# Redesigning a minibinder for a lipoyl-binding domain

The starting design is a helical minibinder of 81 residues, set against a lipoyl-binding domain-containing protein from Bacillota. The target sequence may cover just one domain of that protein. All structures and binding changes here come from computation, not experiment.

Target: MNIMLKNIEMPKLSPKSDDYFFGTWKKQPGDQIKKGDPLFEVETEKVISEVPSDFAGVLKEQKVSEGDPISVGDVVATIEVDE

Starting design: NNYESNLSEEQKAEITRRVRGLIEKKKPEKHIVEYFKMLAKRNKMSKLDIFEIVGGLGAAIRENGYSDELLDALAAVWKDQ

In silico complex, binder last:
């Protein structure tokens, strides 16, 4: 049984923009996450977009907070995954 | 209308609370202003809405070590609408 920490990066959501404002966390440190669970929201002038988790595991650290500017590829969290 | 509110009292309070949160976390001035600009555009805030919300932020701005320049920059956001 191996425990790994993985970085969660802001994904590419649109071909038109790489820059967003961080909105709201949908998971808190210590929470169990299933693949596909809502993890956080991001915001632009036009839309609020929900970002699901690609991984199952335990949320370990939130690295950004509401209102922070973020770009595609920025690390926003760490998650502890089995194996 | 040019100088009537486009927001309910609840919407104004929510926007004020969100921006106050950034101020209390001592976020960089530029990030607070850019975030407020984004909110103002998305919510189609009127000049009145902007001035009322900014008026409600004054104490938080001073208590958290910002100068009056932040207050002025936030108030000036109406010009970008």

The binder lays its second helix across the target's strands and loops. Its Glu34, Tyr35 and Met38 gather around target Phe21, its His31 rests on target Pro69, and its Leu22, from the first helix, meets target Gly67. Around this patch the target is acidic, and its Glu43, Glu45, Glu66 and Asp68 form salt bridges with basic side chains on the binder.

Each variant is built on the running best, initially the starting design.

## Arg42Met

The binder's Arg42, in helix 2, packs against target Glu43, Glu45 and Ile48, forms a salt bridge with Glu43 and hydrogen-bonds to the backbone of Thr44. Arg42Met is expected to lower affinity for the target sharply.

The variant has no reliable docked position and is dropped. Methionine is long but has neither charge nor side-chain hydrogen-bond donors, so the lost polar contacts are the likely cause.

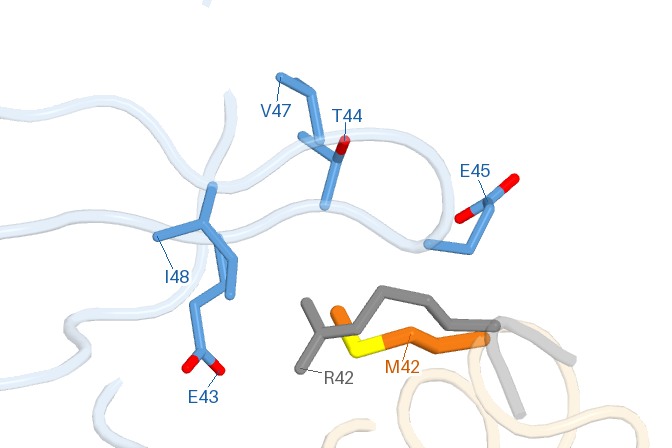
Arg42Met, with the old side chain in gray, the new one in orange, and target Glu43, Thr44, Glu45 and Ile48 in blue. Dashes in these pictures mark polar contacts in a single prediction; some don't hold up in repeat predictions, and the text doesn't count them.

## Leu39Lys

Also in helix 2, Leu39 only grazes target Glu43. Benchmarked against the running best, the Leu39Lys variant ranks lower for predicted binding.

Lys39 gains a salt bridge to that glutamate, and binder Arg18 gains a hydrogen bond to the backbone of target Gly23. These contacts don't explain the decline; perhaps leucine supports the binder's own fold. Leu39 stays.

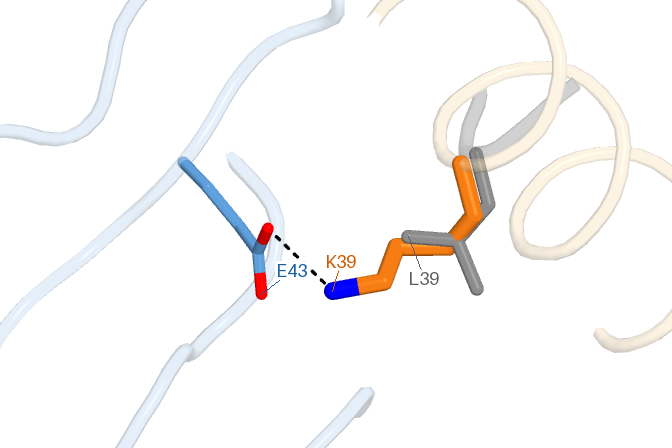
Leu39Lys beside target Glu43.

## Glu34Arg

The binder's Glu34 lies against the ring of target Phe21, and Glu34Arg reverses its charge. This substitution weakens predicted affinity for the target.

Arginine still touches the same ring, so the contacts offer no clear reason. Added positive charge does not seem to help automatically, even near an acidic site, and the glutamate is kept.

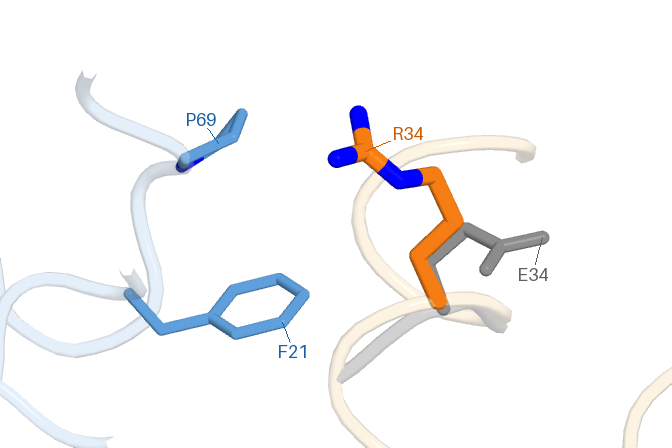
Glu34Arg with target Phe21 and Pro69.

## Lys41Ser

Lys41, in binder helix 2, runs alongside target Glu45 and pairs with its charge. Introducing Lys41Ser lowers the binder's computed affinity.

Serine keeps contact with this loop residue but cannot make the salt bridge, which probably accounts for the loss. Lys41 is retained.

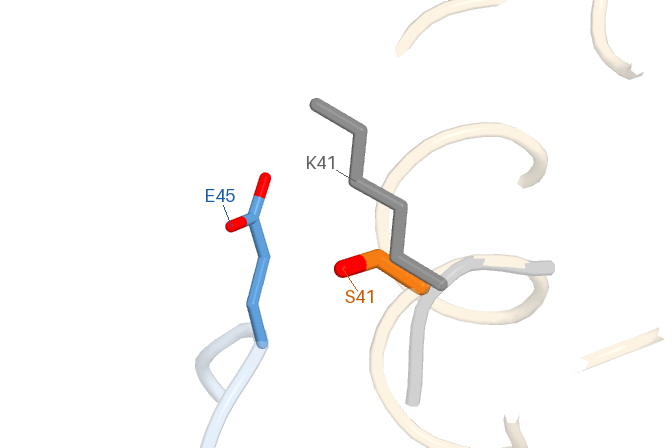
Lys41Ser next to target Glu45.

## Leu22Tyr and Lys41Asn

This variant combines Leu22Tyr, where the binder covers target Gly67, with Lys41Asn, at the salt bridge to target Glu45. The predicted call is greatly reduced binding.

No convincing complex emerges, and neither substitution is kept. Asparagine removes a charge, and tyrosine may be too bulky so near the target's backbone, but their effects cannot be separated.

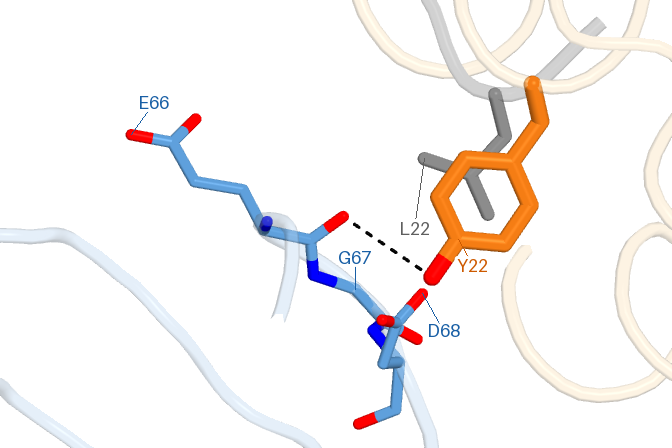
Leu22Tyr with target Glu66, Gly67 and Asp68.

## Arg18His and Glu34Val

From helix 1, Arg18 forms salt bridges with target Glu43 and Glu66, while the binder's Glu34 touches target Phe21. Together, Arg18His and Glu34Val are expected to lower affinity by a wide margin.

The binder's placement becomes uncertain, and the pair is discarded. A shorter, mostly neutral histidine is unlikely to span both glutamates, and valine is less comfortable in a helix. Either could be responsible.

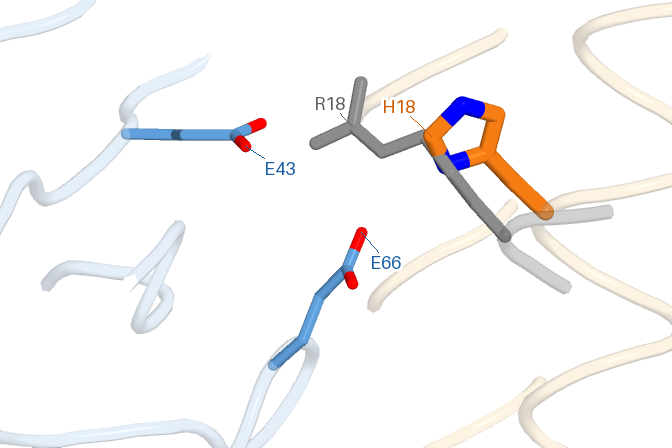
Arg18His with target Glu43 and Glu66.

## Tyr35Ala

The ring of binder Tyr35 sits against target Phe21 and Gly67. Compared with the running best, Tyr35Ala ranks far lower for predicted binding.

There is no dependable bound structure to inspect. Cutting the ring back to a methyl group probably leaves a hole in the middle of the interface, and the variant is set aside.

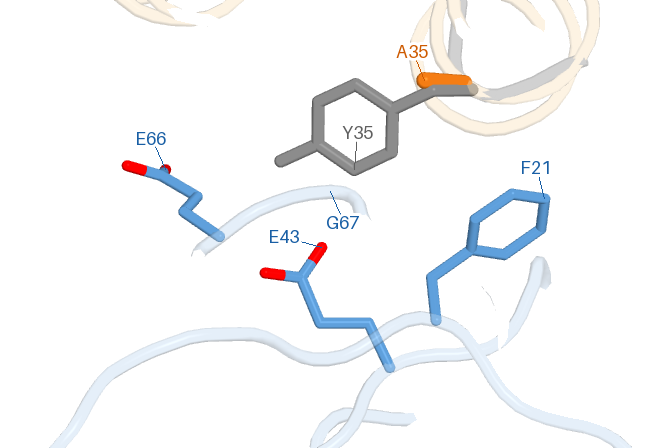
Tyr35Ala laid onto the earlier design's pose, with target Phe21, Glu43, Glu66 and Gly67.

## Leu22Val and Arg42Glu

Leu22Val shortens the binder side chain over target Gly67, and Arg42Glu reverses the charge facing target Glu43 and Glu45. The pair severely weakens modelled affinity.

The binder docks differently, with Val22 on target Pro69 and Glu42 making no lasting contact. Repulsion from the target's glutamates is a plausible cause, though the valine may contribute. Neither is carried forward.

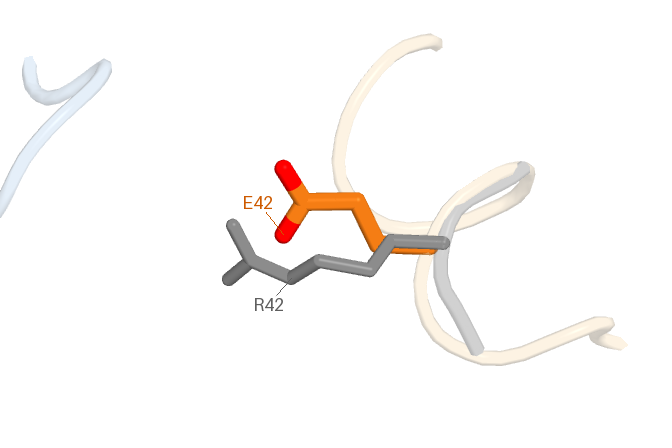
Arg42Glu with the old binder laid onto the new pose and no target residue near enough to draw.

## Lys25His and Lys41Pro

In helix 1, Lys25 just brushes target Ser65, while in helix 2, Lys41 pairs with target Glu45. Introducing Lys25His and Lys41Pro lowers the binder's predicted affinity steeply.

No clear binding mode appears, and both lysines stay. Proline removes the charge and tends to break helices, making it the natural suspect, although this variant does not isolate it.

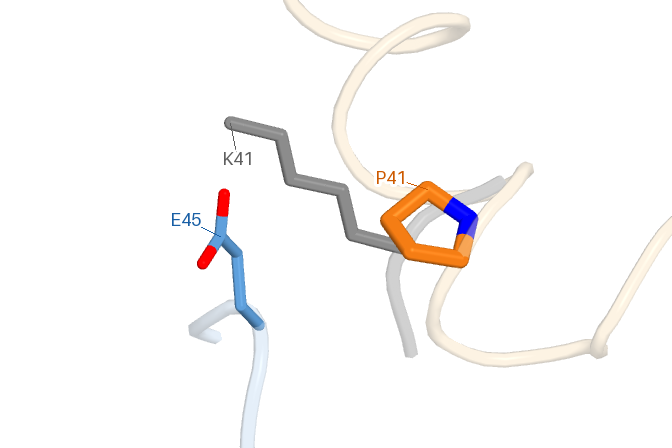
Lys41Pro beside target Glu45.

## Arg42Asp

Arg42Asp puts a short acid where the binder's arginine engages target Glu43 and the Thr44 backbone. The prediction is a large reduction in binding.

The variant cannot be placed on the target with confidence. Aspartate presumably forfeits the arginine's polar contacts and also repels the nearby glutamates. The starting design remains the running best.

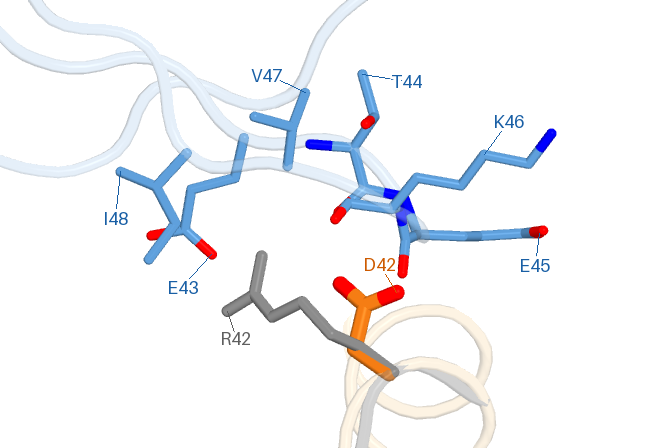
Arg42Asp laid onto the earlier design's pose, with target Glu43 through Ile48.

## Val54Ala

Val54 sits in helix 3 and has no persistent contact with the target. Val54Ala in the binder is expected to raise affinity.

Alanine makes no such contact either, so the interface does not explain the gain. A smaller, helix-friendly residue may help the binder's helices settle together. This variant becomes the running best.

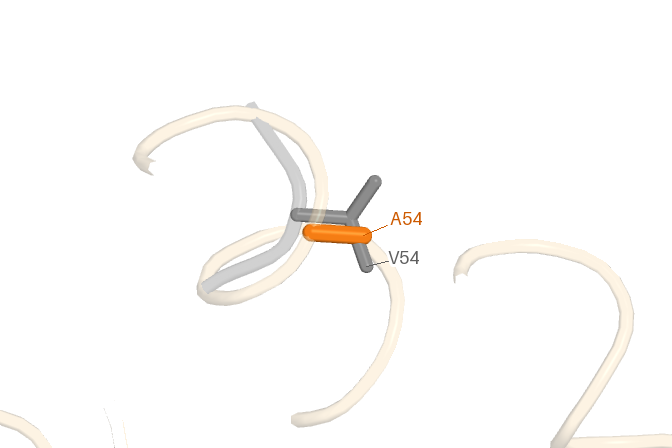
Val54Ala, with no target residue close enough to show.

## Lys25Ile and Leu39Tyr

Both binder positions are on the fringe, with Lys25 skimming target Ser65 and Glu66, and Leu39 skimming target Glu43. Against the running best, the variant with Lys25Ile and Leu39Tyr ranks much lower for computed binding.

It yields no trustworthy complex and is dropped. Losing a positive charge near the acidic surface could hurt, as could crowding by tyrosine. Light contact evidently does not guarantee that positions are free to vary.

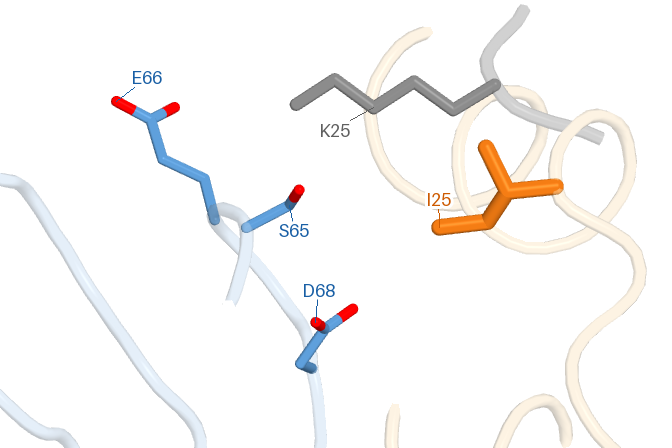
Lys25Ile with target Ser65, Glu66 and Asp68.

## Gln11Glu and His31Asn

Gln11, in helix 1, has no stable target contact, while His31, in helix 2, leans on target Pro69. Gln11Glu with His31Asn improves predicted affinity.

Asn31 keeps the proline contact, and the differences appear around target Glu66. It gains a hydrogen bond from binder Tyr35 and is no longer near the like charge of binder Glu14, though it loses a salt bridge with binder Arg17. That trade may be favorable, but neither substitution can take sole credit. Both join Val54Ala in the running best.

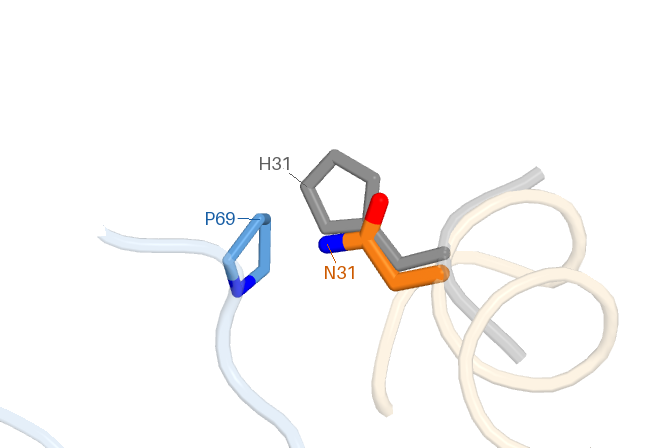
His31Asn next to target Pro69.

## Asn31Tyr

The binder's new Asn31 rests against target Pro69. Introducing Asn31Tyr lowers modelled affinity dramatically.

The bound arrangement is no longer well defined. Aromatic rings often stack well on proline, but a site that accommodates histidine and asparagine may lack room for tyrosine. Asn31 stays.

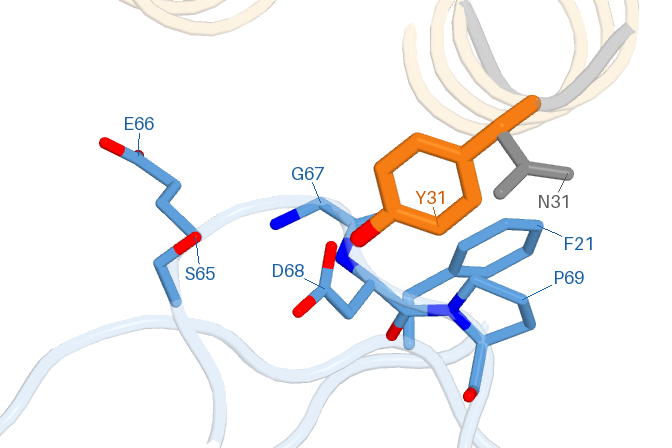
Asn31Tyr laid onto the earlier design's pose, with target Phe21 and Ser65 through Pro69.

## Lys27Leu

From the loop between the binder's first two helices, Lys27 hydrogen-bonds to target Ser65 and forms a salt bridge with Asp68. For Lys27Leu, the predicted call is much weaker binding.

The variant finds no reliable seat and is discarded. Leucine's side chain can make neither polar interaction, which likely leaves this edge of the interface unanchored.

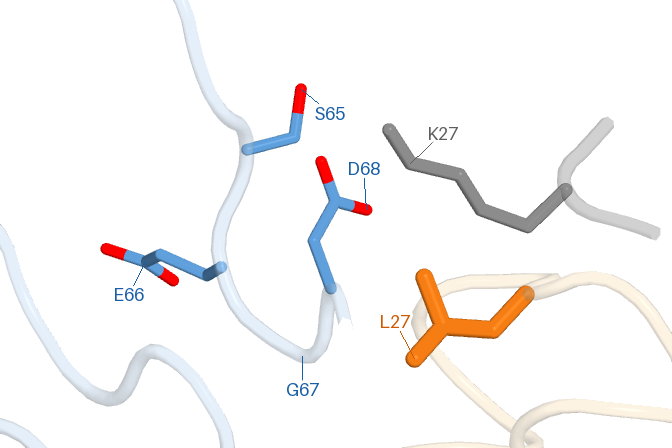
Lys27Leu with target Ser65 through Asp68.

## Tyr35Phe

Binder Tyr35 contacts target Phe21 and Gly67, and now also hydrogen-bonds to Glu66. Tyr35Phe, which removes only the hydroxyl, is expected to raise affinity for the target.

The ring keeps its packing partners, the hydrogen bond disappears, and binder Leu22 gains contact with target Glu66. Perhaps taking the hydroxyl out of water costs more than its hydrogen bond repays. Phe35 enters the running best.

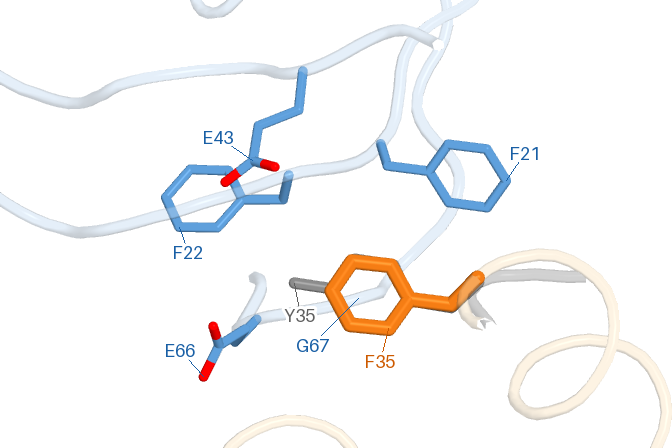
Tyr35Phe among target Phe21, Phe22, Glu43, Glu66 and Gly67.

## Lys27Arg

The binder's Lys27 still links target Ser65 and Asp68, and Lys27Arg preserves its charge. Set beside the running best, this variant ranks far lower for predicted binding.

Arginine keeps the salt bridge but loses the hydrogen bond to the serine, and binder Arg18 stops packing against target Glu66. The site appears to need lysine's geometry as well as its charge, and Lys27 remains.

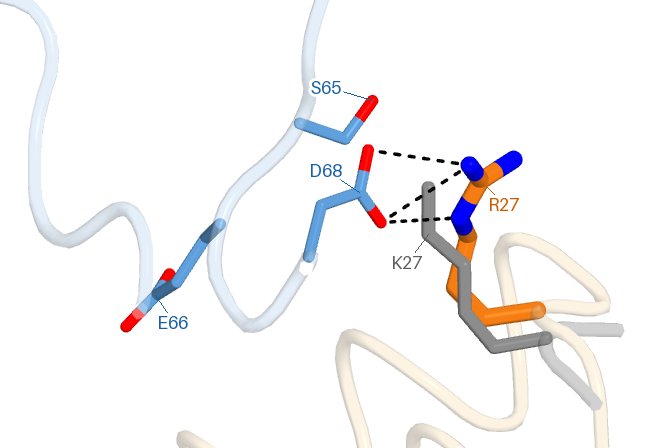
Lys27Arg with target Ser65, Glu66 and Asp68.

## Glu34Gly and Arg42Leu

Binder Glu34 lies on target Phe21. Binder Arg42 holds its polar contacts while pressing against target Glu43, Glu45, Lys46 and Ile48. Combining Glu34Gly and Arg42Leu weakens computed affinity.

Gly34 hardly reaches the target's ring. Leu42 loses the arginine's salt bridge and hydrogen bond, but still meets target Glu45, Lys46 and Ile48 and adds a backbone-to-backbone hydrogen bond with Glu45. This may cushion the loss, which is milder than with methionine, although the surrounding design also differs. Either substitution could carry the cost, and neither is kept.

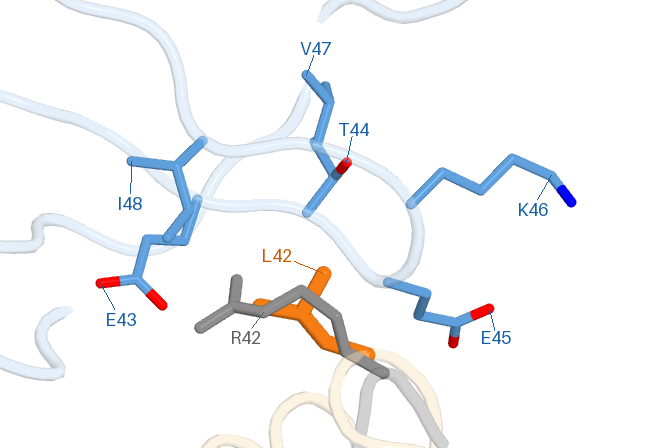
Arg42Leu with target Glu43 through Ile48.

## Phe35Leu

Phe35 holds its ring against target Phe21 and Gly67. Introducing Phe35Leu into the binder greatly lowers its predicted affinity.

Leucine touches the same residues, but the surroundings shift. Binder Arg18 and Leu22 lose their packing against target Glu66, and binder Lys41 loses its salt bridge to target Glu45. The binder's Glu14 again sits near the like charge of target Glu66, and its Arg17 regains a salt bridge there. A flat ring probably seats the binder in a way that branched leucine cannot. Phe35 is retained.

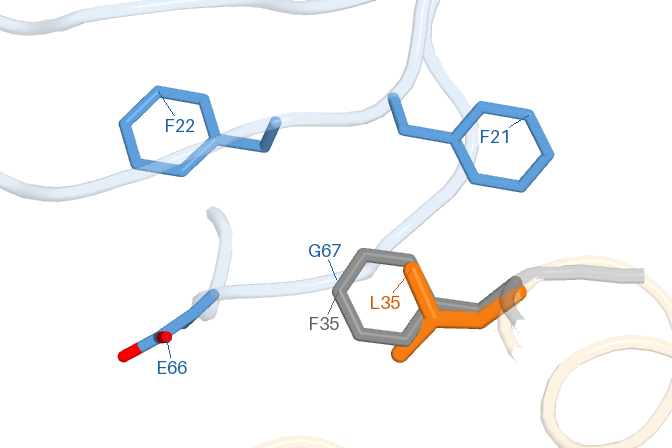
Phe35Leu with target Phe21, Phe22, Glu66 and Gly67.

## The final design

The overall best carries Gln11Glu, His31Asn, Tyr35Phe and Val54Ala. It is predicted to bind far better than the starting design, and its interface is modelled with confidence.

Final sequence: NNYESNLSEEEKAEITRRVRGLIEKKKPEKNIVEFFKMLAKRNKMSKLDIFEIAGGLGAAIRENGYSDELLDALAAVWKDQ

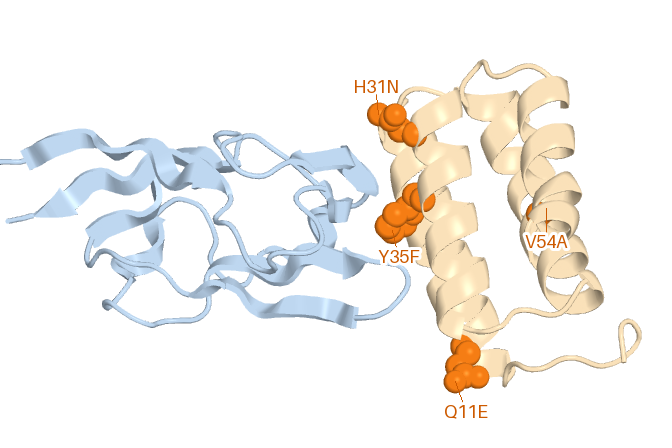
The final complex, with the target in pale blue, the binder in pale orange, and side chains that differ from the start as orange spheres.

## What this target wants from a binder

The predictions favor an aromatic center surrounded by well-placed positive charges. At binder position 35, facing target Phe21 and Gly67, phenylalanine does better than tyrosine, while leucine and alanine do badly. The binder's Leu22, Glu34 and Met38 complete this patch, though Leu22 is only changed in pairs and Met38 is never varied.

Around the center, the favored binder residues are Arg42 for target Glu43 and the Thr44 backbone, Lys41 for target Glu45, and Lys27 for target Ser65 and Asp68. Binder Arg18, spanning target Glu43 and Glu66, also looks worth keeping, though the evidence comes from a double substitution. Position 31 appears to suit a compact side chain against target Pro69, with asparagine favored in company with Glu11. Away from the interface, alanine is preferred to valine at position 54.

The predictions argue against acidic or nonpolar residues at binder position 42, tyrosine at 31, replacing Leu39, and even the conservative change to arginine at 27. They also discourage judging by polar contacts alone: here a variant that gains a salt bridge loses predicted affinity, and one that gives up a hydrogen bond improves it.